Biochemist: How does the starting minibinder sit on this probable thymidylate kinase?

Target: MGTGRLIVFEGPDHVGRSTHAEALRQKLEANGVPVIITGLARSEILGDLIKSGNKDIHDFGPKTRALLYATDLMDQIENIIKPSIDAGFVVIADRYIFTPMIRESLRGVDTDWSMNLYANAPNPDLTILLKSGPRRLLQRVIYSGNVGTLSRFESGMDLGFSTIPTVSFLEYQSKLKDAFDRFAEERGFLSISTSKSKPEVSGKIWDEVFPIVKDLIFNDS

Starting binder: MTIDELVEKAKEKFKGEEPPELNVIVYALQYLFENAESEEDADEQEEELKEKYPDLYALVEKYA

Structure prediction before any mutation:
């Protein structure tokens, strides 16, 4: 049994990232490949902060948030991600080091400083950036039944775009899309638009994932 | 509500604010999405909005 794989899904909120990560998990498991899904803010440190009902992590300053997410991710890397890869699992990361870095870059945190926090993080075998335009993301927020659940951080109101949350959301998501696109170009992410149907997007993901994992499917040791 | 009535309602809501036109078109789009019977219905009404008010609609095309 060879080493496992790390496959990363990145993208803005409401782009369908978790849905496609779960679909990939099911496809891999159907092919006999063991899978673990990880995500942001799942360490005991961040979970305890949320359960306490004190400040939302999104109320912290940008560098403070960057350090908290780095702490959360390093805990998961050391205790879950690396051991699972070594055991032959495909780890699907529903967000990885890039989301926190990109979000805080819009708030003035230097990306080289952020990258140094993650110098020992394992490199993904594939990073998939799911993309949608800000107007489509707004539609999805509205269709989920709750515009009132947009936080100041998610709508970028902390950056001063607008006093109207939906207008601020459009501006913020536009800036966020540009930042994700720049990272994708620099780092060779696979960019996939979610404007097509779910089966079409899932099929495209599988076509790119299969060559990376086929030795795990057909390994007869 | 017709598209003309919606745009007039949105303009009245933001009378005196700046920039009023972006607020108007975002309000109108949000209203369409909240009140549509289906995503297909919302798409049809959005096309009508674009055809009748192309200069106003142009303000949100960068967010496509």
């Amino acid at each position: 049994m060879g080493t496992g794989r790390l496959i990363v899904f990145e993208g803005p909120d409401h782009v369908g990232r978790s849905t496609h990560a779960e679909a990939l998990r099911q496809k891999l498991e159907a092919n006999g490949v063991p899978v673990i899904i990880t995500g942001l803010a799942r360490s005991e440190i961040l979970g305890d902060l949320i359960k306490s009902g004190n400040k939302d992590i999104h109320d912290f300053g940008p560098k403070t948030r960057a350090l908290l997410y780095a702490t959360d991710l390093m805990d998961q890397i050391e205790n879950i991600i690396k051991p699972s890869i070594d055991a032959g699992f495909v780890v699907i990361a529903d967000r990885y080091i890039f989301t926190p870095m990109i979000r805080e870059s819009l708030r003035g945190v230097d990306t080289d400083w952020s990258m140094n926090l993650y110098a020992n993080a394992p490199n993904p075998d594939l990073t998939i950036l799911l993309k949608s335009g800000p107007r489509r993301l707004l539609q999805r927020v509205i269709y989920s039944g709750n515009v009132g659940t947009l936080s100041r951080f998610e709508s970028g109101m902390d950056l001063g775009f607008s006093t109207i949350p939906t207008v601020s959301f459009l501006e913020y998501q536009s800036k966020l899309k540009d930042a994700f696109d720049r990272f994708a170009e620099e780092r060779g992410f696979l960019s996939i638009s979610t404007s097509k149907s779910k089966p079409e997007v899932s099929g495209k993901i599988w076509d790119e994932v299969f060559p990376i994992v086929k030795d795990l499917i057909f390994n007869d040791s | 509500m017709t598209i003309d009535e919606l745009v007039e309602k949105a303009k009245e809501k933001f009378k005196g604010e700046e920039p009023p036109e972006l607020n108007v078109i975002v309000y109108a789009l949000q209203y369409l999405f909240e009140n549509a019977e289906s995503e297909e219905d919302a798409d049809e009404q959005e096309e009508e909005l674009k055809e009748k008010y192309p200069d106003l609609y142009a303000l949100v095309e960068k967010y496509a």

Structural biologist: Every structure and binding outcome here comes from computation rather than experiment. Binder positions run to 64; higher numbers belong to the target. The binder's second helix lies across target I142, Y143, I164, V167 and L170. On its fourth helix, Y63 nestles among P134, L170, E171 and S174, while binder E46, Y57 and V60 surround target R135.

Biochemist: What does the opening round, A64D, do?

Structural biologist: It is predicted to be advantageous and becomes the reference, the design later swaps build on. The terminal alanine only grazes the target, whereas aspartate forms a salt bridge with positively charged R135.

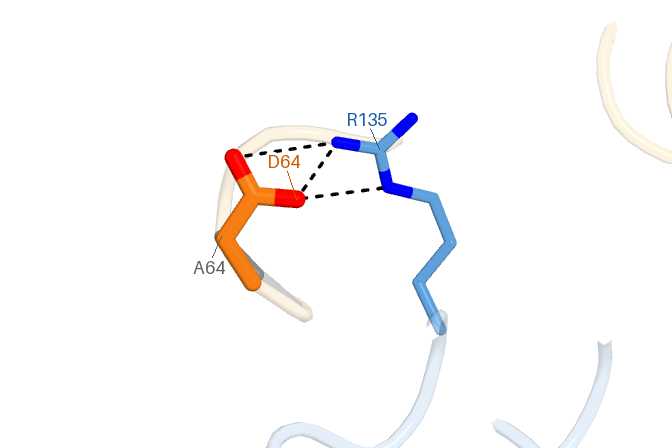
A64D beside target R135, with the old side chain gray, the new orange and target residues blue. Dashes in these pictures mark polar contacts in a single prediction; the text counts only contacts that most of the models share.

Biochemist: And F14Y, in the first helix?

Structural biologist: That is predicted to be neutral, so the reference stands. Either ring rests against target I164, and the hydroxyl apparently adds little.

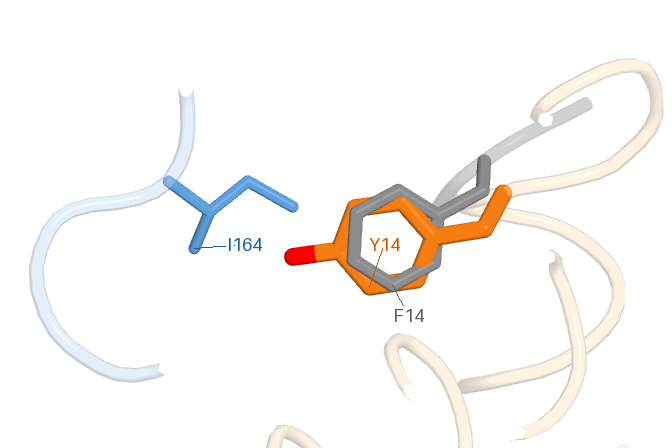
F14Y beside target I164.

Biochemist: What about E46T, in the third helix?

Structural biologist: A predicted loss, so it is dropped. Glutamate pairs with target R135, while the short, uncharged threonine hardly reaches it.

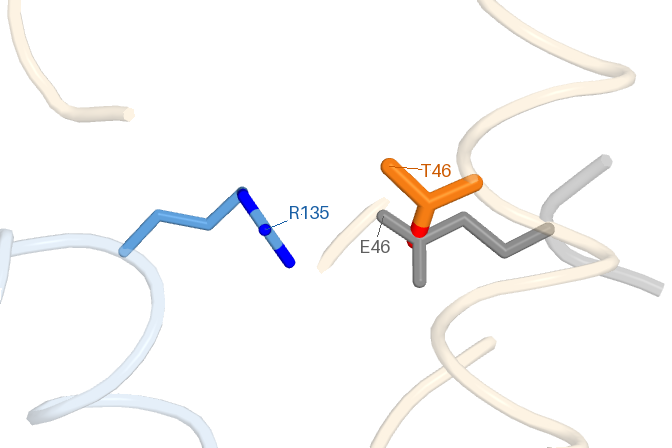
E46T with target R135.

Biochemist: How does N23L+Y63F fare?

Structural biologist: The pair is predicted to be damaging. L23 gains packing against target V167, but F63 lacks the hydroxyl that hydrogen-bonds to E171, and binder V26 loses T166. The missing bond may matter, though neither swap is isolated.

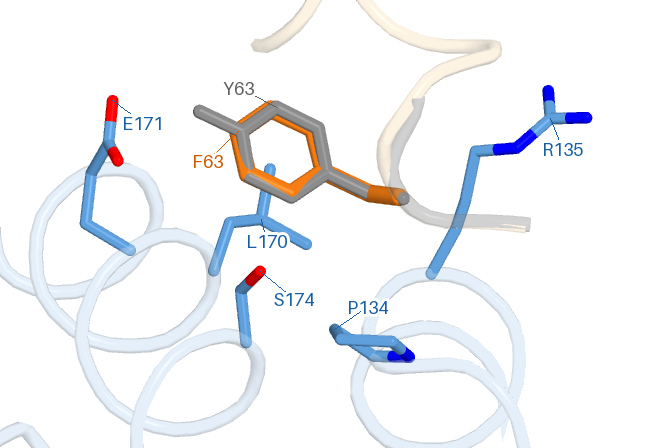
Y63F among target P134, R135, L170, E171 and S174.

Biochemist: And D64W?

Structural biologist: A large predicted loss. Tryptophan lies against target R135 but cannot balance its charge, and binder Y57 and V60 lose their contacts with that arginine. A new salt bridge from K62 to target E171 apparently cannot compensate.

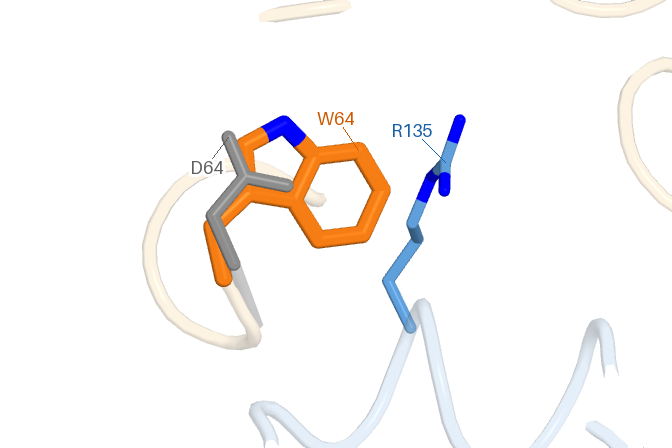
D64W beside target R135.

Biochemist: What happens with L22F+Y63F?

Structural biologist: It is predicted to be strongly deleterious. In the second helix, F22 keeps target V167 and also meets E171, which loses its hydrogen bond from position 63. A bulky nonpolar ring may suit that charged neighbor poorly.

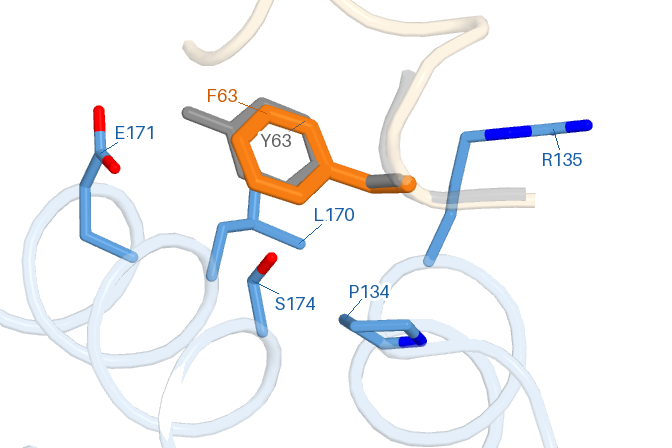
Y63F with target P134, R135, L170, E171 and S174.

Biochemist: And D64E?

Structural biologist: It is predicted to be tolerated, without gain, so D64 stays. Glutamate keeps the salt bridge to target R135 and adds some packing, suggesting that charge matters more than length here.

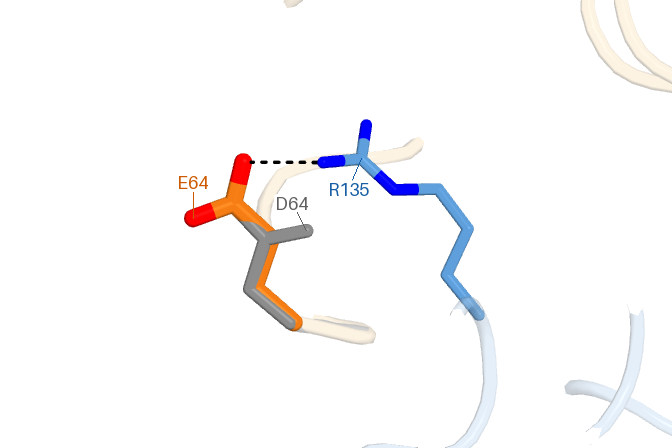
D64E beside target R135.

Biochemist: What comes of E39I+V60W?

Structural biologist: The combination is predicted to be neutral and is not kept. W60 extends beyond target R135 to L138, Q139 and L170, but position 39 lets go of Y143, and binder E46 loses its salt bridge. These changes may cancel out.

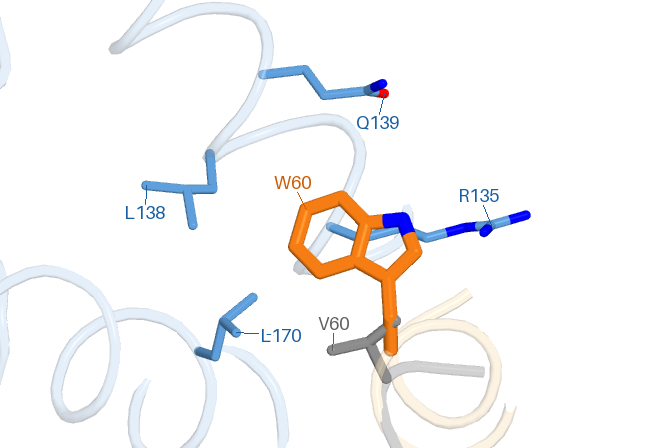
V60W among target R135, L138, Q139 and L170.

Biochemist: And L22W+N23V?

Structural biologist: This is predicted to be severely damaging. In the reference, L22 leans on target V167 and N23 skims I164 and V167. The variant cannot be placed reliably, so its contacts offer no explanation.

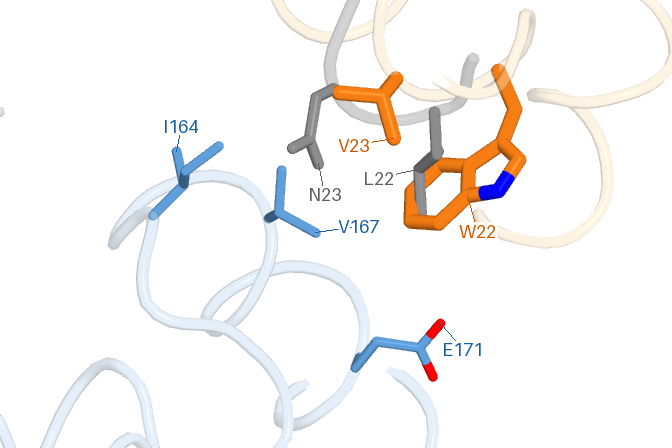
L22W+N23V with target I164, V167 and E171.

Biochemist: How about F33W+L59Y?

Structural biologist: A predicted gain, and the new reference. In the second helix, W33 keeps phenylalanine's contacts with target Q139, I142 and Y143, and its larger ring also reaches R135 and L138. Position 59 makes no lasting target contact either way. Broader packing is a plausible cause, but the two swaps' contributions are not separated.

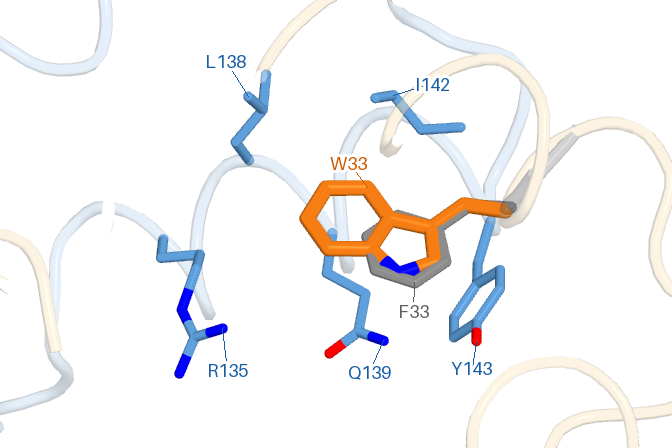
F33W among target R135, L138, Q139, I142 and Y143.

Biochemist: What does L22F do alone?

Structural biologist: It brings a large predicted loss, even with Y63 intact. The ring again touches target E171 as well as V167, and binder W33 loses Y143. Perhaps the extra bulk disturbs how the helix sits.

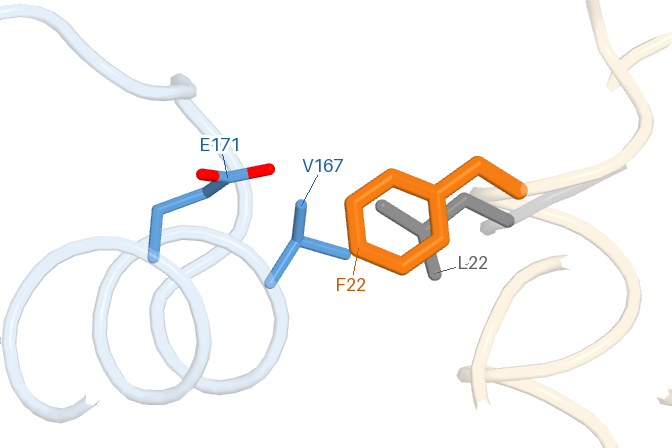
L22F beside target V167 and E171.

Biochemist: And L22M?

Structural biologist: Methionine is predicted to be deleterious. It touches target L170 in addition to V167, while binder V60 loses R135. A flexible chain seems less disruptive than a ring, but leucine's shape apparently fits better.

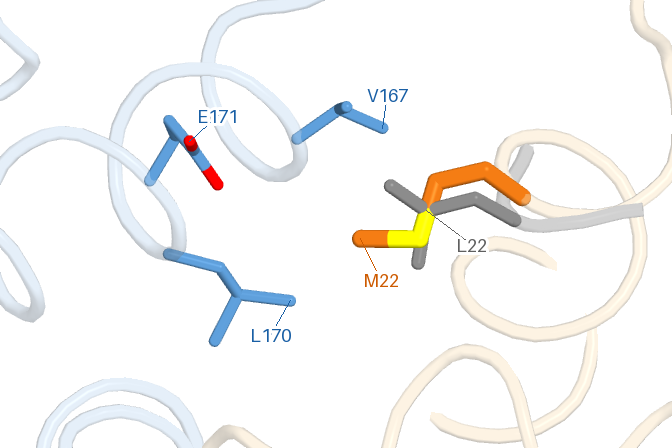
L22M with target V167, L170 and E171.

Biochemist: What about W33E+Y63F?

Structural biologist: That round is a predicted loss. E33 trades tryptophan's broad packing for a salt bridge with target R136, and F63 forfeits the hydrogen bond to E171. The binder also shifts: F14 moves from target I164 to I142, and V26 leaves V167.

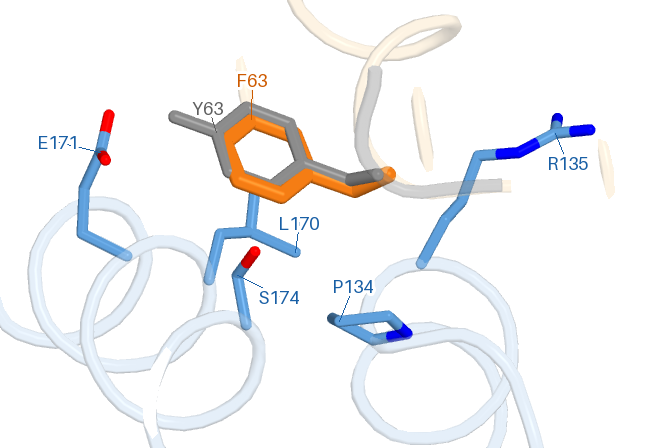
Y63F alongside target P134, R135, L170, E171 and S174.

Biochemist: And Q30F, in the second helix?

Structural biologist: It is predicted to be damaging. The ring keeps target I142 and adds V147 and T166, and binder V26 gains L170, although E34 loses I142. The contacts don't clearly explain this outcome.

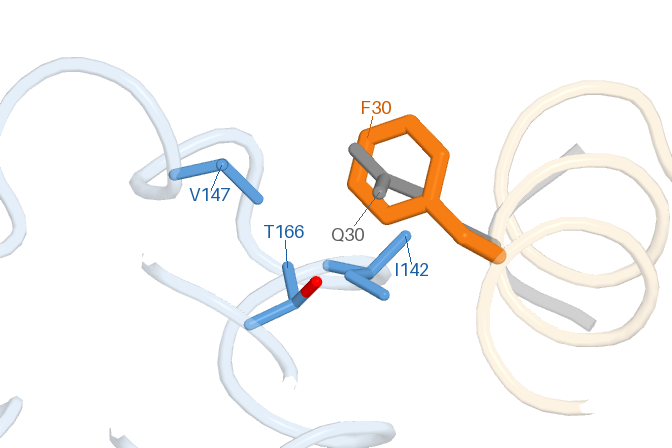
Q30F among target I142, V147 and T166.

Biochemist: How does W33E+D64E fare?

Structural biologist: The predicted loss is large. E64 preserves the salt bridge to target R135, but E33 again turns to R136, and the binder shifts, with F14 and N23 leaving I164. Since D64E alone is predicted to be neutral on an earlier reference, losing tryptophan is the likelier cause.

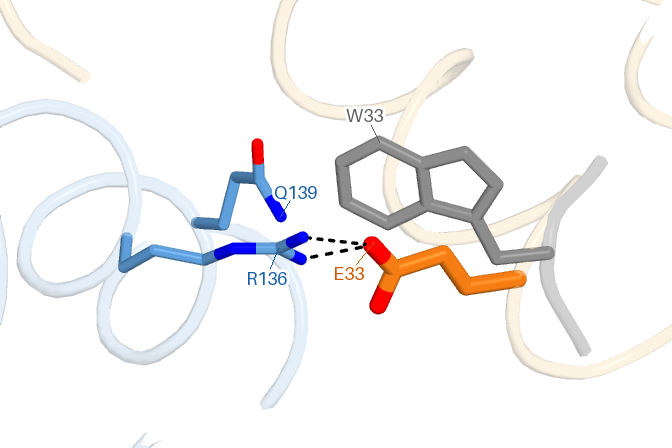
W33E with target R136 and Q139, the old binder laid onto the new pose.

Biochemist: And N23L+V26I?

Structural biologist: Together they are predicted to be highly deleterious. Position 23 still meets target I164, while I26 keeps V167 and exchanges T166 for L170. Binder L22 loses V167, so this stretch of helix may be crowded.

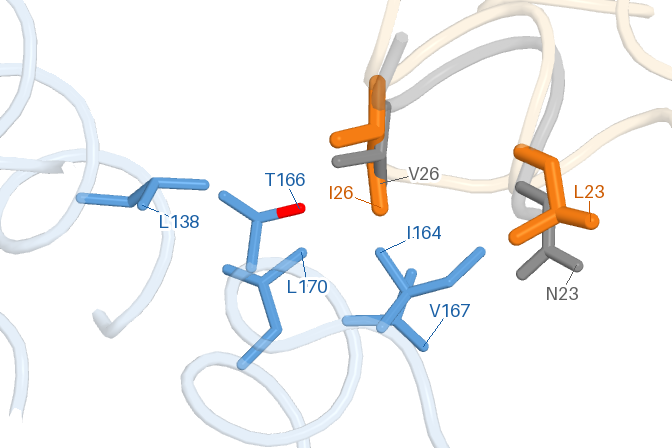
N23L+V26I with target L138, I164, T166, V167 and L170.

Biochemist: What does E46T do on the current reference?

Structural biologist: Here it is predicted to be beneficial and joins the reference. Threonine again gives up the salt bridge, only brushing target R135 and Q139. Now, though, binder A36 settles against Y143 and D43 hydrogen-bonds to Q139, while W33 loses Y143 and V60 loses R135. The background differs from the earlier attempt by F33W+L59Y, which may allow this rearrangement.

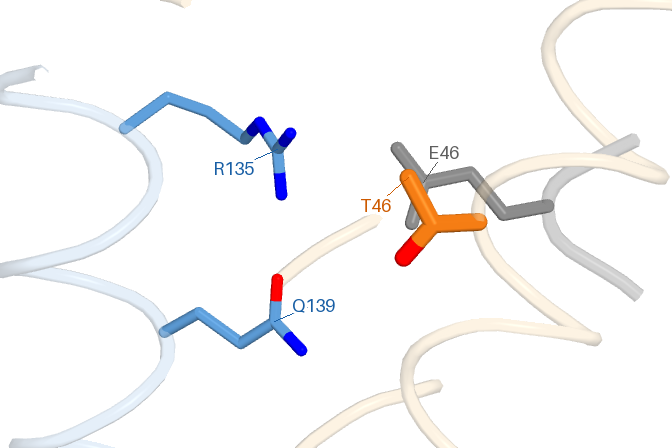
E46T beside target R135 and Q139.

Biochemist: And F14Y on this reference?

Structural biologist: It is again predicted to be neutral, so F14 stays. Both rings cover target I164, with no new partner for the hydroxyl.

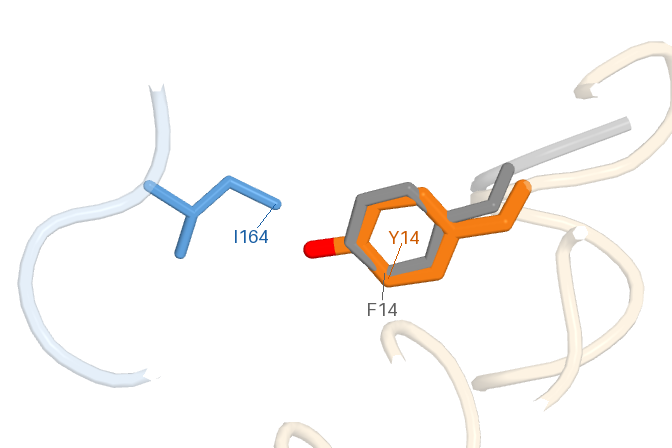
F14Y with target I164.

Biochemist: Which design is best overall?

Structural biologist: The one carrying F33W+E46T+L59Y+A64D, a large predicted gain over the start, with a confidently modelled interface.

Final binder: MTIDELVEKAKEKFKGEEPPELNVIVYALQYLWENAESEEDADEQTEELKEKYPDLYAYVEKYD

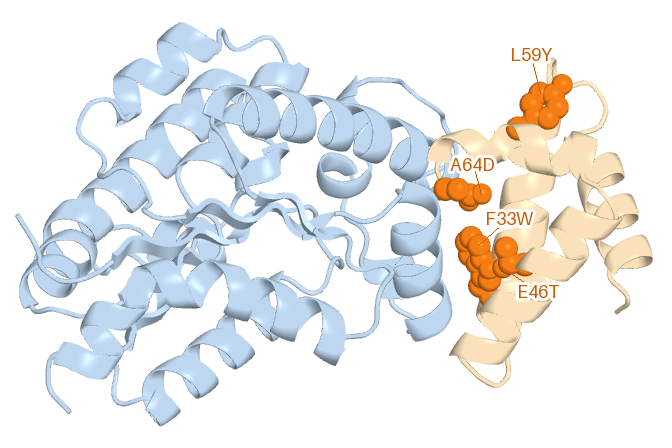
The final complex, with the target pale blue, the binder pale orange and side chains differing from the start as orange spheres.

Biochemist: So what does this target want from a binder?

Structural biologist: The predictions favor surrounding target R135 with an acidic residue at 64, a hydrogen bond from Y57 and a backbone hydrogen bond from Y63. Tyrosine at 63 also bonds to E171; every variant with phenylalanine there is a predicted loss, though each carries another swap.

They also favor a broad aromatic at 33, tryptophan accompanied here by Y59, covering target L138, Q139 and I142. With that pair present, threonine is preferred at 46; without it, glutamate is. Against target I164, either phenylalanine or tyrosine serves at 14.

Around target V167, the predictions favor keeping L22, N23 and V26. They disfavor rings or methionine at 22, larger hydrophobic side chains at 23 and 26 together, phenylalanine at 30, tryptophan at 64 and, probably, glutamate at 33. Touching more of the target does not by itself improve predicted binding.